Substitutions in an antibody Fv directed at a phage envelope protein

The antibody covered a patch of helices and adjoining loops on its target, a phage envelope protein from bacteria. The helices exposed tyrosine, histidine and basic side chains, and a short loop between them offered polar groups and open backbone. All structures and outcomes described here were computed, and none was checked by experiment.

Target sequence: MFTVDQIEQAHSKVKSGADFPKYIAEIRQMGVTAFEIWVKDGHTIYFGEDGFQAKSLPQYDALVINDECDRKRFIHYLKIHQQGQTDFYTFCYHCAETGIEKWFVSLDDMLCFYFDKASIEVLEERIPH

Starting Fv: VH: QVQLVQSGAEVKKPGSSVKVSCKASGYTVTEIAIHWVRQAPGQGLEWMGWIDLEYGVAQYNEKFKGRVTITADKSTSTAYMELSSLRSEDTAVYYCARAKRLLFYWGQGTTVTVSS VL: DIQMTQSPSSLSASVGDRVTITCKASQNIYNSLAWYQQKPGKAPKSLISSASKLQSGVPSRFSGSGSGTDFTLTISSLQPEDFATYFCQQYSYPPYTFGQGTKVEIK

Folding the sequences together gives this model.
């Protein structure tokens, strides 16, 4: 029911952290229930009801994901990224180095889950709303 | 807030190396990434690379790969940038900076002059 | 590498003038653009993030606009302390790159 172009247009309106809840509300109204970001190339898969999916284009040339997960180092990189010390690509590069393959955001639960290459949950966070 | 204080000005001959220090102080310094940016006289700014002070892992602008080495000493909260095989066009002010909310907050700068 | 091209390289203006500086990226950087002010002998100072978000303590006469590849910094009524060099910077993808700068001089 929604397209990647519609979601990206909504995202383009976000100028600060104060706009983020409005963006989330907007894409939820489009029918987005969750999305996941794949570290390999930065593409996002958006999920809707009844198995609907839409997939973004890759954002960068493929990264190699480390087979071994380093949870402590990953948590450090996540913290500095959340403080705005790193851009999106650099964060994904850090995810790759520490063995994180993807993260999944549930908009219904407002939770974010980080997974290694074996699909084992490494970290769960509550998304502020 | 974090303060960044850099080492003093240097005059170097072509072919030599320079090592500039950047000491971070203040709250949460162990969670700081330090970037290096240079500015030649009358020129724009040029990002050289960065390092994470906690784990000491550096990333480089490929333009400088092979000539720049960025290191950190966690015990003193100090980052270092060493540029080797200096040329006259390396004459510049070298800044360290930290990013917060994707904006740079800069040290005072270190002037490096490369002359014969 | 993403090239950032500013226009003009320099301009002369009087106090009270409206000043417009443009910045063009060689590829889409979305809104990942910052503006800095630099005075002679000083480190750059951040003005604007995310193309249009004014930083704390920066006067409201400064504004930023644009997305994608074309961006603008505007000073609505130039003040004596605004005579400086202005840089744009992309932070969408490393290496982070800067525009060549625009020197705003007193007329």
């Amino acid at each position: 029911m929604f397209t990647v172009d519609q979601i990206e247009q909504a995202h383009s309106k976000v100028k600060s952290g104060a706009d983020f809840p409005k963006y989330i509300a907007e894409i939820r109204q489009m029918g987005v229930t969750a999305f996941e970001i794949w570290v390999k190339d930065g593409h996002t898969i958006y999920f809707g009801e009844d198995g609907f999916q839409a997939k973004s284009l890759p954002q960068y040339d493929a990264l190699v994901i480390n087979d071994e997960c380093d949870r402590k180092r990953f948590i450090h990189y996540l913290k500095i990224h959340q403080q705005g010390q790193t851009d999106f690509y650099t964060f994904c590069y850090h995810c790759a180095e520490t063995g994180i393959e993807k993260w999944f955001v549930s908009l219904d639960d407002m939770l974010c889950f980080y997974f290694d290459k074996a699909s084992i949950e490494v970290l769960e966070e509550r998304i502020p709303h | 807030q974090v303060q960044l204080v850099q080492s003093g000005a240097e005059v170097k001959k072509p072919g030599s190396s320079v090592k500039v220090s950047c000491k971070a102080s203040g709250y949460t310094v162990t969670e700081i990434a330090i970037h290096w940016v240079r500015q030649a006289p009358g020129q724009g700014l040029e990002w050289m690379g960065w390092i994470d002070l906690e784990y000491g892992v550096a990333q480089y602008n490929e333009k400088f790969k092979g000539r720049v080495t960025i290191t950190a000493d966690k015990s003193t909260s100090t980052a270092y940038m060493e540029l080797s095989s200096l040329r006259s066009e390396d004459t510049a002010v070298y800044y360290c900076a930290r990013a917060k909310r994707l904006l740079f907050y800069w040290g005072q700068g270190t002037t490096v002059t490369v002359s014969s | 590498d993403i090239q950032m091209t500013q226009s003009p390289s320099s301009l002369s203006a009087s106090v009270g003038d409206r000043v417009t500086i443009t910045c063009k990226a060689s590829q889409n950087i979305y809104n990942s653009l910052a503006w800095y002010q630099q005075k002679p002998g000083k480190a750059p100072k951040s003005l604007i993030s995310s193309a249009s978000k004014l930083q704390s303590g920066v006067p409201s006469r400064f504004s930023g606009s644009g997305s994608g590849t074309d961006f603008t910094l505007t000073i609505s009524s130039l003040q004596p302390e605004d005579f400086a060099t202005y840089f744009c910077q992309q932070y969408s993808y490393p290496p982070y790159t800067f525009g060549q700068g625009t020197k705003v001089e007193i007329k």

Residues are numbered sequentially along each chain, not by an antibody scheme, and the binder's are marked heavy or light.

Step 1 combined heavy Ala33Phe, heavy Ala99Met and light Ser50Gly. In the starting design, the first baseline, heavy Ala33 hydrogen-bonded through its backbone to target Gln85, heavy Ala99 rested against that glutamine, and light Ser50 grazed target Lys15. The calculation strongly disfavored the variant and could not place it reliably on the target. Crowding near Gln85 was one possible cause, but the three effects could not be separated.

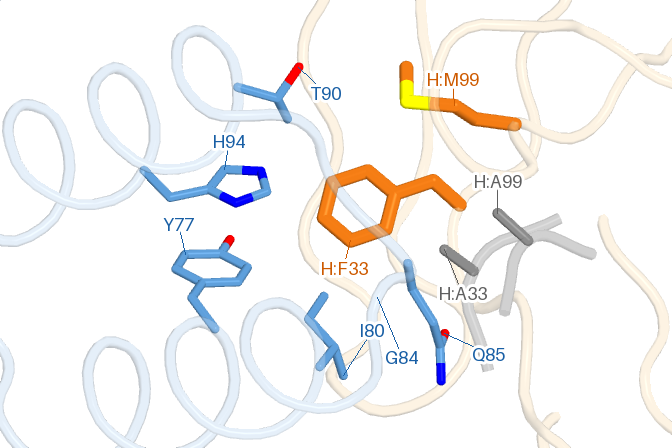
Heavy Ala33Phe and Ala99Met, with old side chains in gray, new ones in orange, and target residues including Ile80, Gln85 and His94 in blue. In every panel, a dashed line is a polar contact in that particular model; a bond that most other predictions lack is treated as absent in the text.

Step 2 made heavy Leu102Val in CDR-H3. The leucine lay against target Gly84 and Thr86 and shared a main-chain hydrogen bond with Gly84. This variant was expected to be a much weaker binder and was dropped. No dependable complex emerged. Valine is shorter and branches next to the backbone, so it may have both lost reach and disturbed the pairing of the two loops.

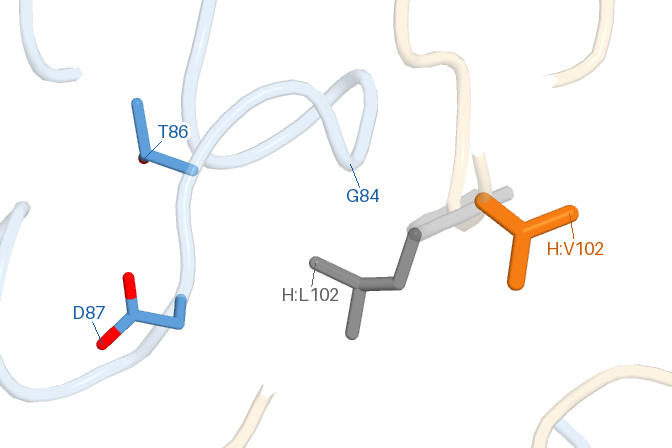
Heavy Leu102Val overlaid on the baseline complex, with target Gly84, Thr86 and Asp87.

Step 3 tried light Ser92Asn in CDR-L3, where the serine only brushed target Asp87. Predicted binding was about the same, and the serine stayed. Asparagine made equally marginal contact, suggesting that one small polar group served here as well as the other.

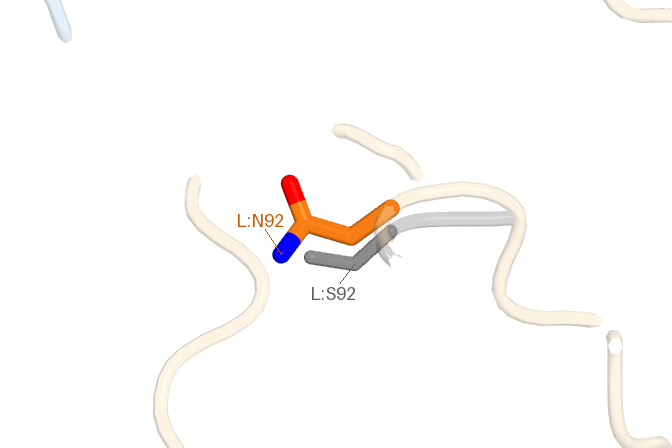
Light Ser92Asn, with no target residue near enough to be drawn.

Step 4 introduced heavy Ala33Leu in CDR-H1, where alanine offered only its backbone bond to target Gln85. The calculation favored this substitution, and it became the baseline. Leucine kept the bond and reached target Ile80, while heavy Asp52 gained a hydrogen bond to target Tyr77. The larger aliphatic side chain probably filled hydrophobic space that a methyl group had left empty.

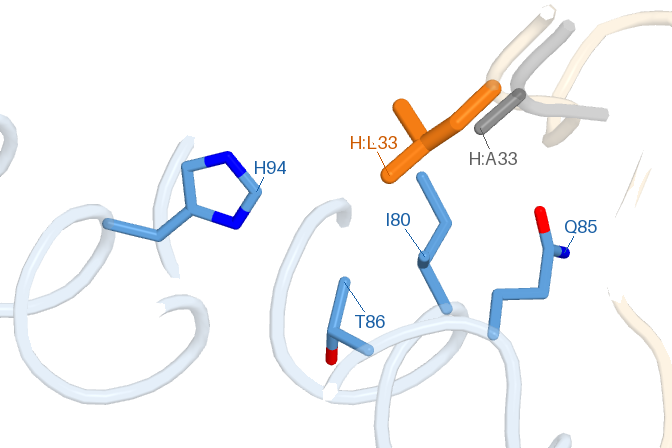
Heavy Ala33Leu among target Ile80, Gln85, Thr86 and His94.

Step 5 brought together heavy Val57His, heavy Ala99Met and light Ser52Lys. The valine skimmed target Arg73, Tyr77 and Glu97, the alanine sat against target Gln85, and the serine just reached target Lys15. The set was neither favored nor disfavored and was not kept. Histidine met Arg73 with packing and a hydrogen bond, methionine maintained the Gln85 contact, and the new lysine put positive charge beside Lys15. A gain and a repulsion may have cancelled. Since heavy Met99 was accommodated here, it seemed unlikely to explain step 1 alone.

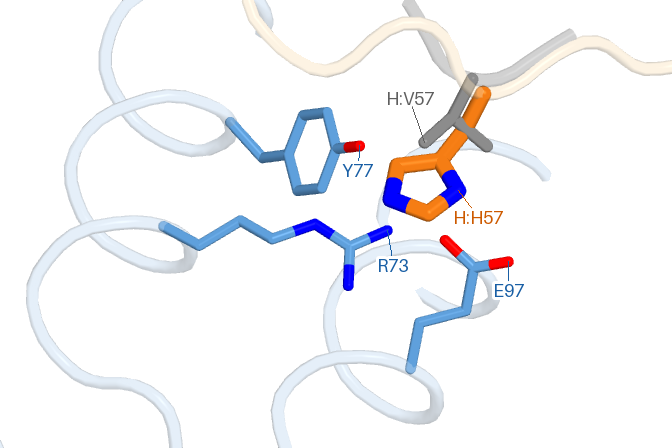
Heavy Val57His beside target Arg73, Tyr77 and Glu97.

Step 6 comprised heavy Glu31Asp, heavy Leu102Ile and light Asn31Arg. The glutamate formed a salt bridge with target Lys79 and a hydrogen bond with target Gln83, the leucine paired with target Gly84, and the asparagine bonded to the backbone of target Val14. The result was expected to be a weaker binder, so the baseline stood. Aspartate still touched Lys79 but lost the salt bridge and the Gln83 bond, probably for lack of length. Isoleucine made no lasting contact, and arginine pressed against the similarly charged target Lys15. Heavy Trp50, Asp52 and Ala99 also lost contacts. No substitution could be blamed alone, although isoleucine shares the beta branching of the valine in step 2.

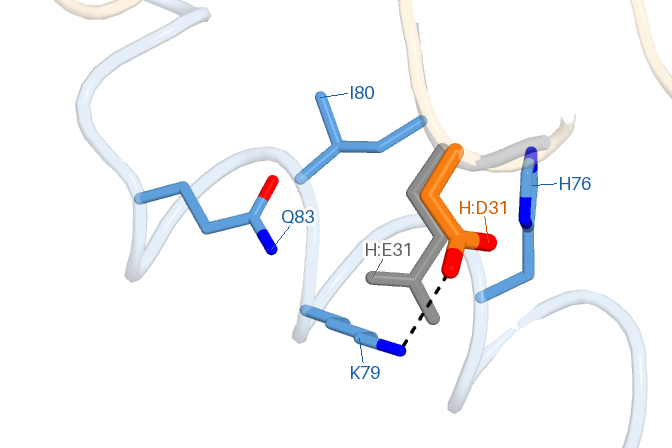
Heavy Glu31Asp with target His76, Lys79, Ile80 and Gln83.

In step 7, light Tyr93Phe removed the hydroxyl from a CDR-L3 ring that leaned on target Tyr89. The calculation showed no real preference, and tyrosine was retained. Phenylalanine made the same contact, which suggested that the ring did the work.

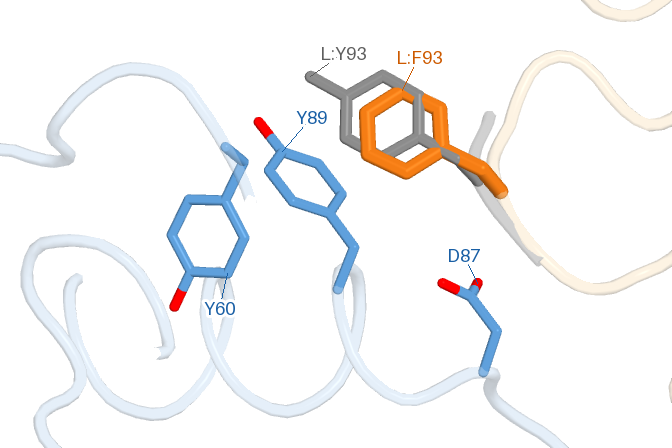
Light Tyr93Phe near target Tyr60, Asp87 and Tyr89.

Step 8 paired light Pro94Ser with light Tyr96Arg in the same loop. The proline lay against target Tyr89, and the tyrosine both touched and hydrogen-bonded to target Asp87. This pair was heavily disfavored and set aside. Arginine might seem a natural partner for aspartate, but the model gave no trustworthy arrangement in which to look for a salt bridge. Losing a rigid proline and an aromatic ring together may have cost the loop its shape.

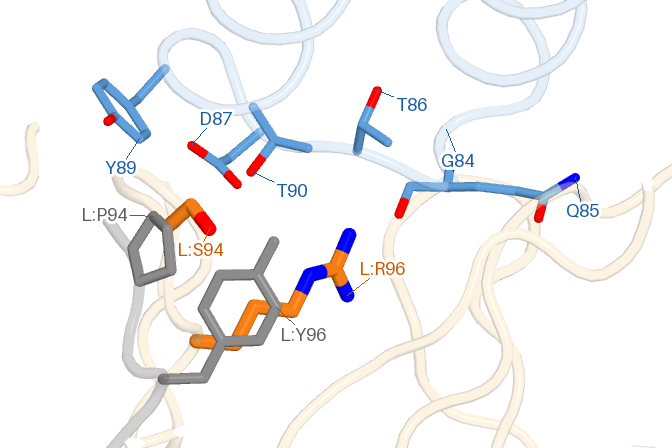
Light Tyr96Arg and Pro94Ser overlaid on the baseline complex, near target Asp87, Tyr89 and Thr90.

Step 9 was heavy Arg98Thr, at the base of CDR-H3, where arginine had only glancing contact with target Gln85. A far weaker binder was predicted, and the arginine stayed. Threonine held no stable contact, and other residues came loose: heavy Ala99 left Gln85, heavy Leu102 lost its bond to target Gly84, and light Asn31 lost its bond to target Val14. Such scattered losses suggested that the arginine supported the conformation of the binding loops.

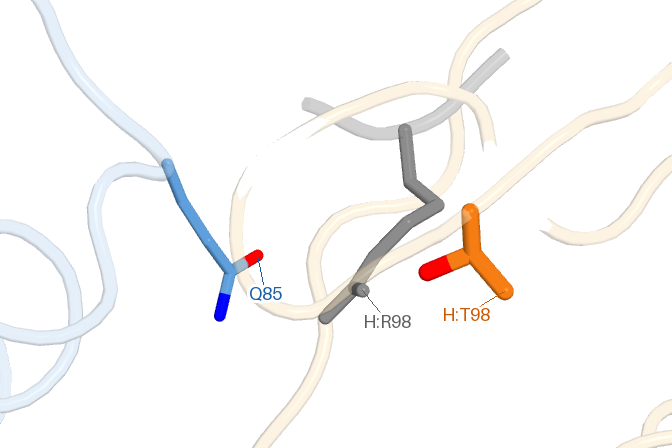
Heavy Arg98Thr and target Gln85.

Step 10 combined heavy Asp52Pro, light Ser50Gly and light Ser92Tyr. In the baseline, the aspartate hydrogen-bonded to target His76 and Tyr77, light Ser50 touched target Lys15 and bonded to its backbone, and light Ser92 lay at the edge of target Asp87. The calculation disfavored the set by a wide margin, leaving the baseline unchanged. No convincing binding geometry was found. Proline and glycine cannot supply side-chain hydrogen bonds, which may have mattered. Light Ser50Gly had also been present in step 1 but was never tested alone.

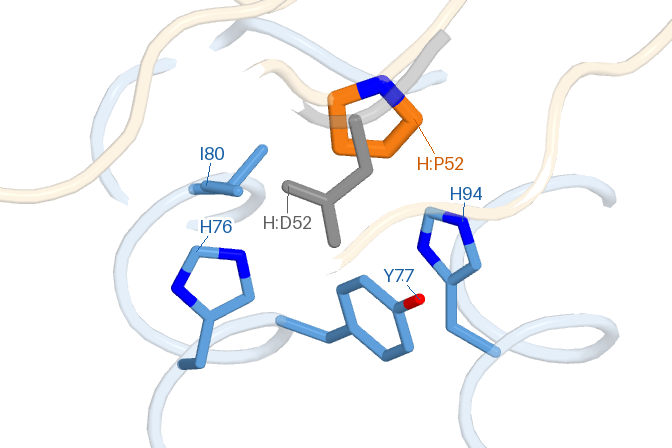
Heavy Asp52Pro overlaid on the baseline complex, with target His76, Tyr77, Ile80 and His94.

Step 11 made light Ser52Ala and light Tyr96Leu, replacing a serine that scarcely met target Lys15 and the tyrosine bonded to target Asp87. The variant was expected to be a much weaker binder and was discarded. Neither new residue engaged the target consistently, and the bonds from heavy Glu31 to target Gln83 and from light Asn31 to target Val14 disappeared. Taken with step 8, this pointed to loss of the tyrosine as the likelier cause, though neither step isolated it.

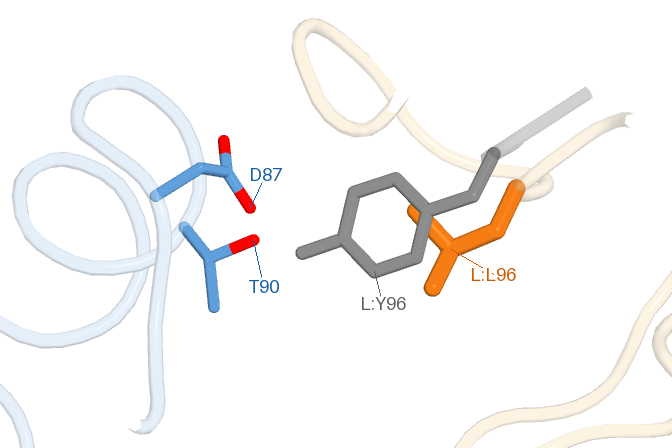
Light Tyr96Leu next to target Asp87 and Thr90.

Step 12 joined heavy Arg101Ala with light Tyr91Phe. The arginine bonded to target Gln83 main chain to main chain, and the tyrosine made faint contact with target Asp87. The pair was favored by the calculation, and both entered the baseline. Alanine kept the backbone bond and added one to target Gly84, while phenylalanine settled against target Gln85 and Thr86. Shedding a long charged side chain, a hydroxyl, or both may have allowed a closer fit to this loop.

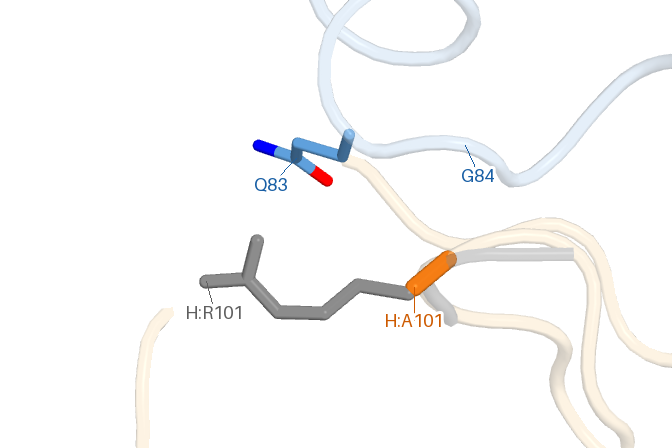
Heavy Arg101Ala beside target Gln83 and Gly84.

Step 13 changed three heavy-chain residues: Leu33Met, Val57Leu and Lys100Leu. The leucine contacted target Ile80 and Gln85, the valine lay loosely by target Arg73, Tyr77 and Glu97, and the lysine grazed target Gln83 and Gly84. This design was expected to be a stronger binder and became the baseline. Heavy Met33 preserved the earlier contacts and extended to target Thr86 and His94, while heavy Leu57 packed against target Tyr93 and Glu97. Heavy Leu100 remained peripheral. Heavy Trp50 also picked up target Thr90 and Tyr93, and light Asn31 met target Lys15. Fuller packing by the longer side chains at 33 and 57 was a plausible reason, but the credit belonged to the set.

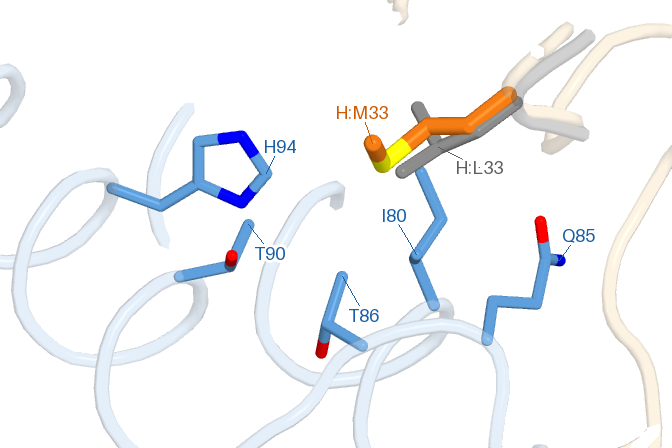
Heavy Leu33Met among target Ile80, Gln85, Thr86, Thr90 and His94.

Step 14 tried heavy Tyr55Gln with heavy Leu100Thr. The CDR-H2 tyrosine lay across target Arg73 and His76, whereas the leucine hardly reached target Gln83 and Gly84. The calculation strongly disfavored the pair, and neither was kept. Glutamine hydrogen-bonded to Arg73 and touched His76 and target Tyr77, and threonine stayed marginal. However, heavy Glu31 lost its Gln83 bond, heavy Met33 left target Thr86, and heavy Trp50 left target Tyr93. The new polar bond may have been poor compensation for an aromatic face, or threonine may have shifted CDR-H3.

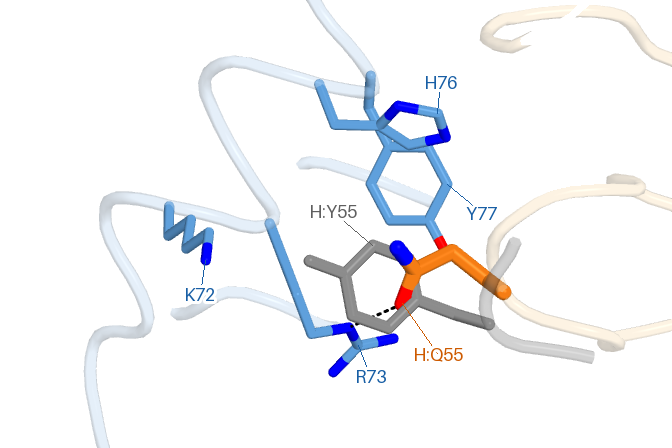
Heavy Tyr55Gln with target Lys72, Arg73, His76 and Tyr77.

The best design overall came from step 13. Relative to the start, it carried heavy Ala33Met, Val57Leu, Lys100Leu and Arg101Ala, plus light Tyr91Phe. Its interface was modelled with confidence, and it was expected to be a far stronger binder than the starting Fv.

Final Fv: VH: QVQLVQSGAEVKKPGSSVKVSCKASGYTVTEIMIHWVRQAPGQGLEWMGWIDLEYGLAQYNEKFKGRVTITADKSTSTAYMELSSLRSEDTAVYYCARALALLFYWGQGTTVTVSS VL: DIQMTQSPSSLSASVGDRVTITCKASQNIYNSLAWYQQKPGKAPKSLISSASKLQSGVPSRFSGSGSGTDFTLTISSLQPEDFATYFCQQFSYPPYTFGQGTKVEIK

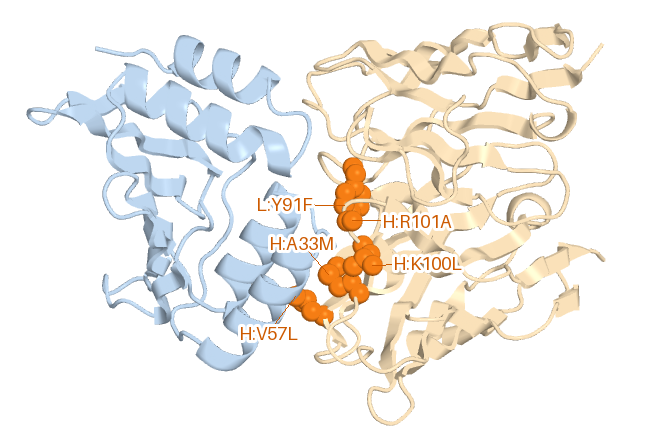
The final complex, with the target in pale blue, the binder in pale orange, and side chains that differ from the start as orange spheres.

Against the target's helices, the predictions favored a flexible hydrophobic side chain at heavy 33 reaching target Ile80, accompanied by leucine at heavy 57 and aromatic rings at heavy 50 and 55. The preferred designs also kept heavy Glu31, long enough to pair with target Lys79, and heavy Asp52, bonded to target His76 and Tyr77. Along the target stretch from Gln83 to Tyr89, they used backbone bonds from heavy Ala101 and Leu102, packing from light Phe91, Pro94 and an aromatic at light 93, and a hydrogen bond from light Tyr96 to target Asp87.

The clearest things to avoid, each disfavored alone, were valine at heavy 102 and threonine in place of heavy Arg98, despite that arginine's slight contact. On the less certain evidence of combined substitutions, the predictions also favored keeping light Ser50, light Tyr96 and heavy Tyr55, and avoiding phenylalanine at heavy 33 or added positive charge beside target Lys15.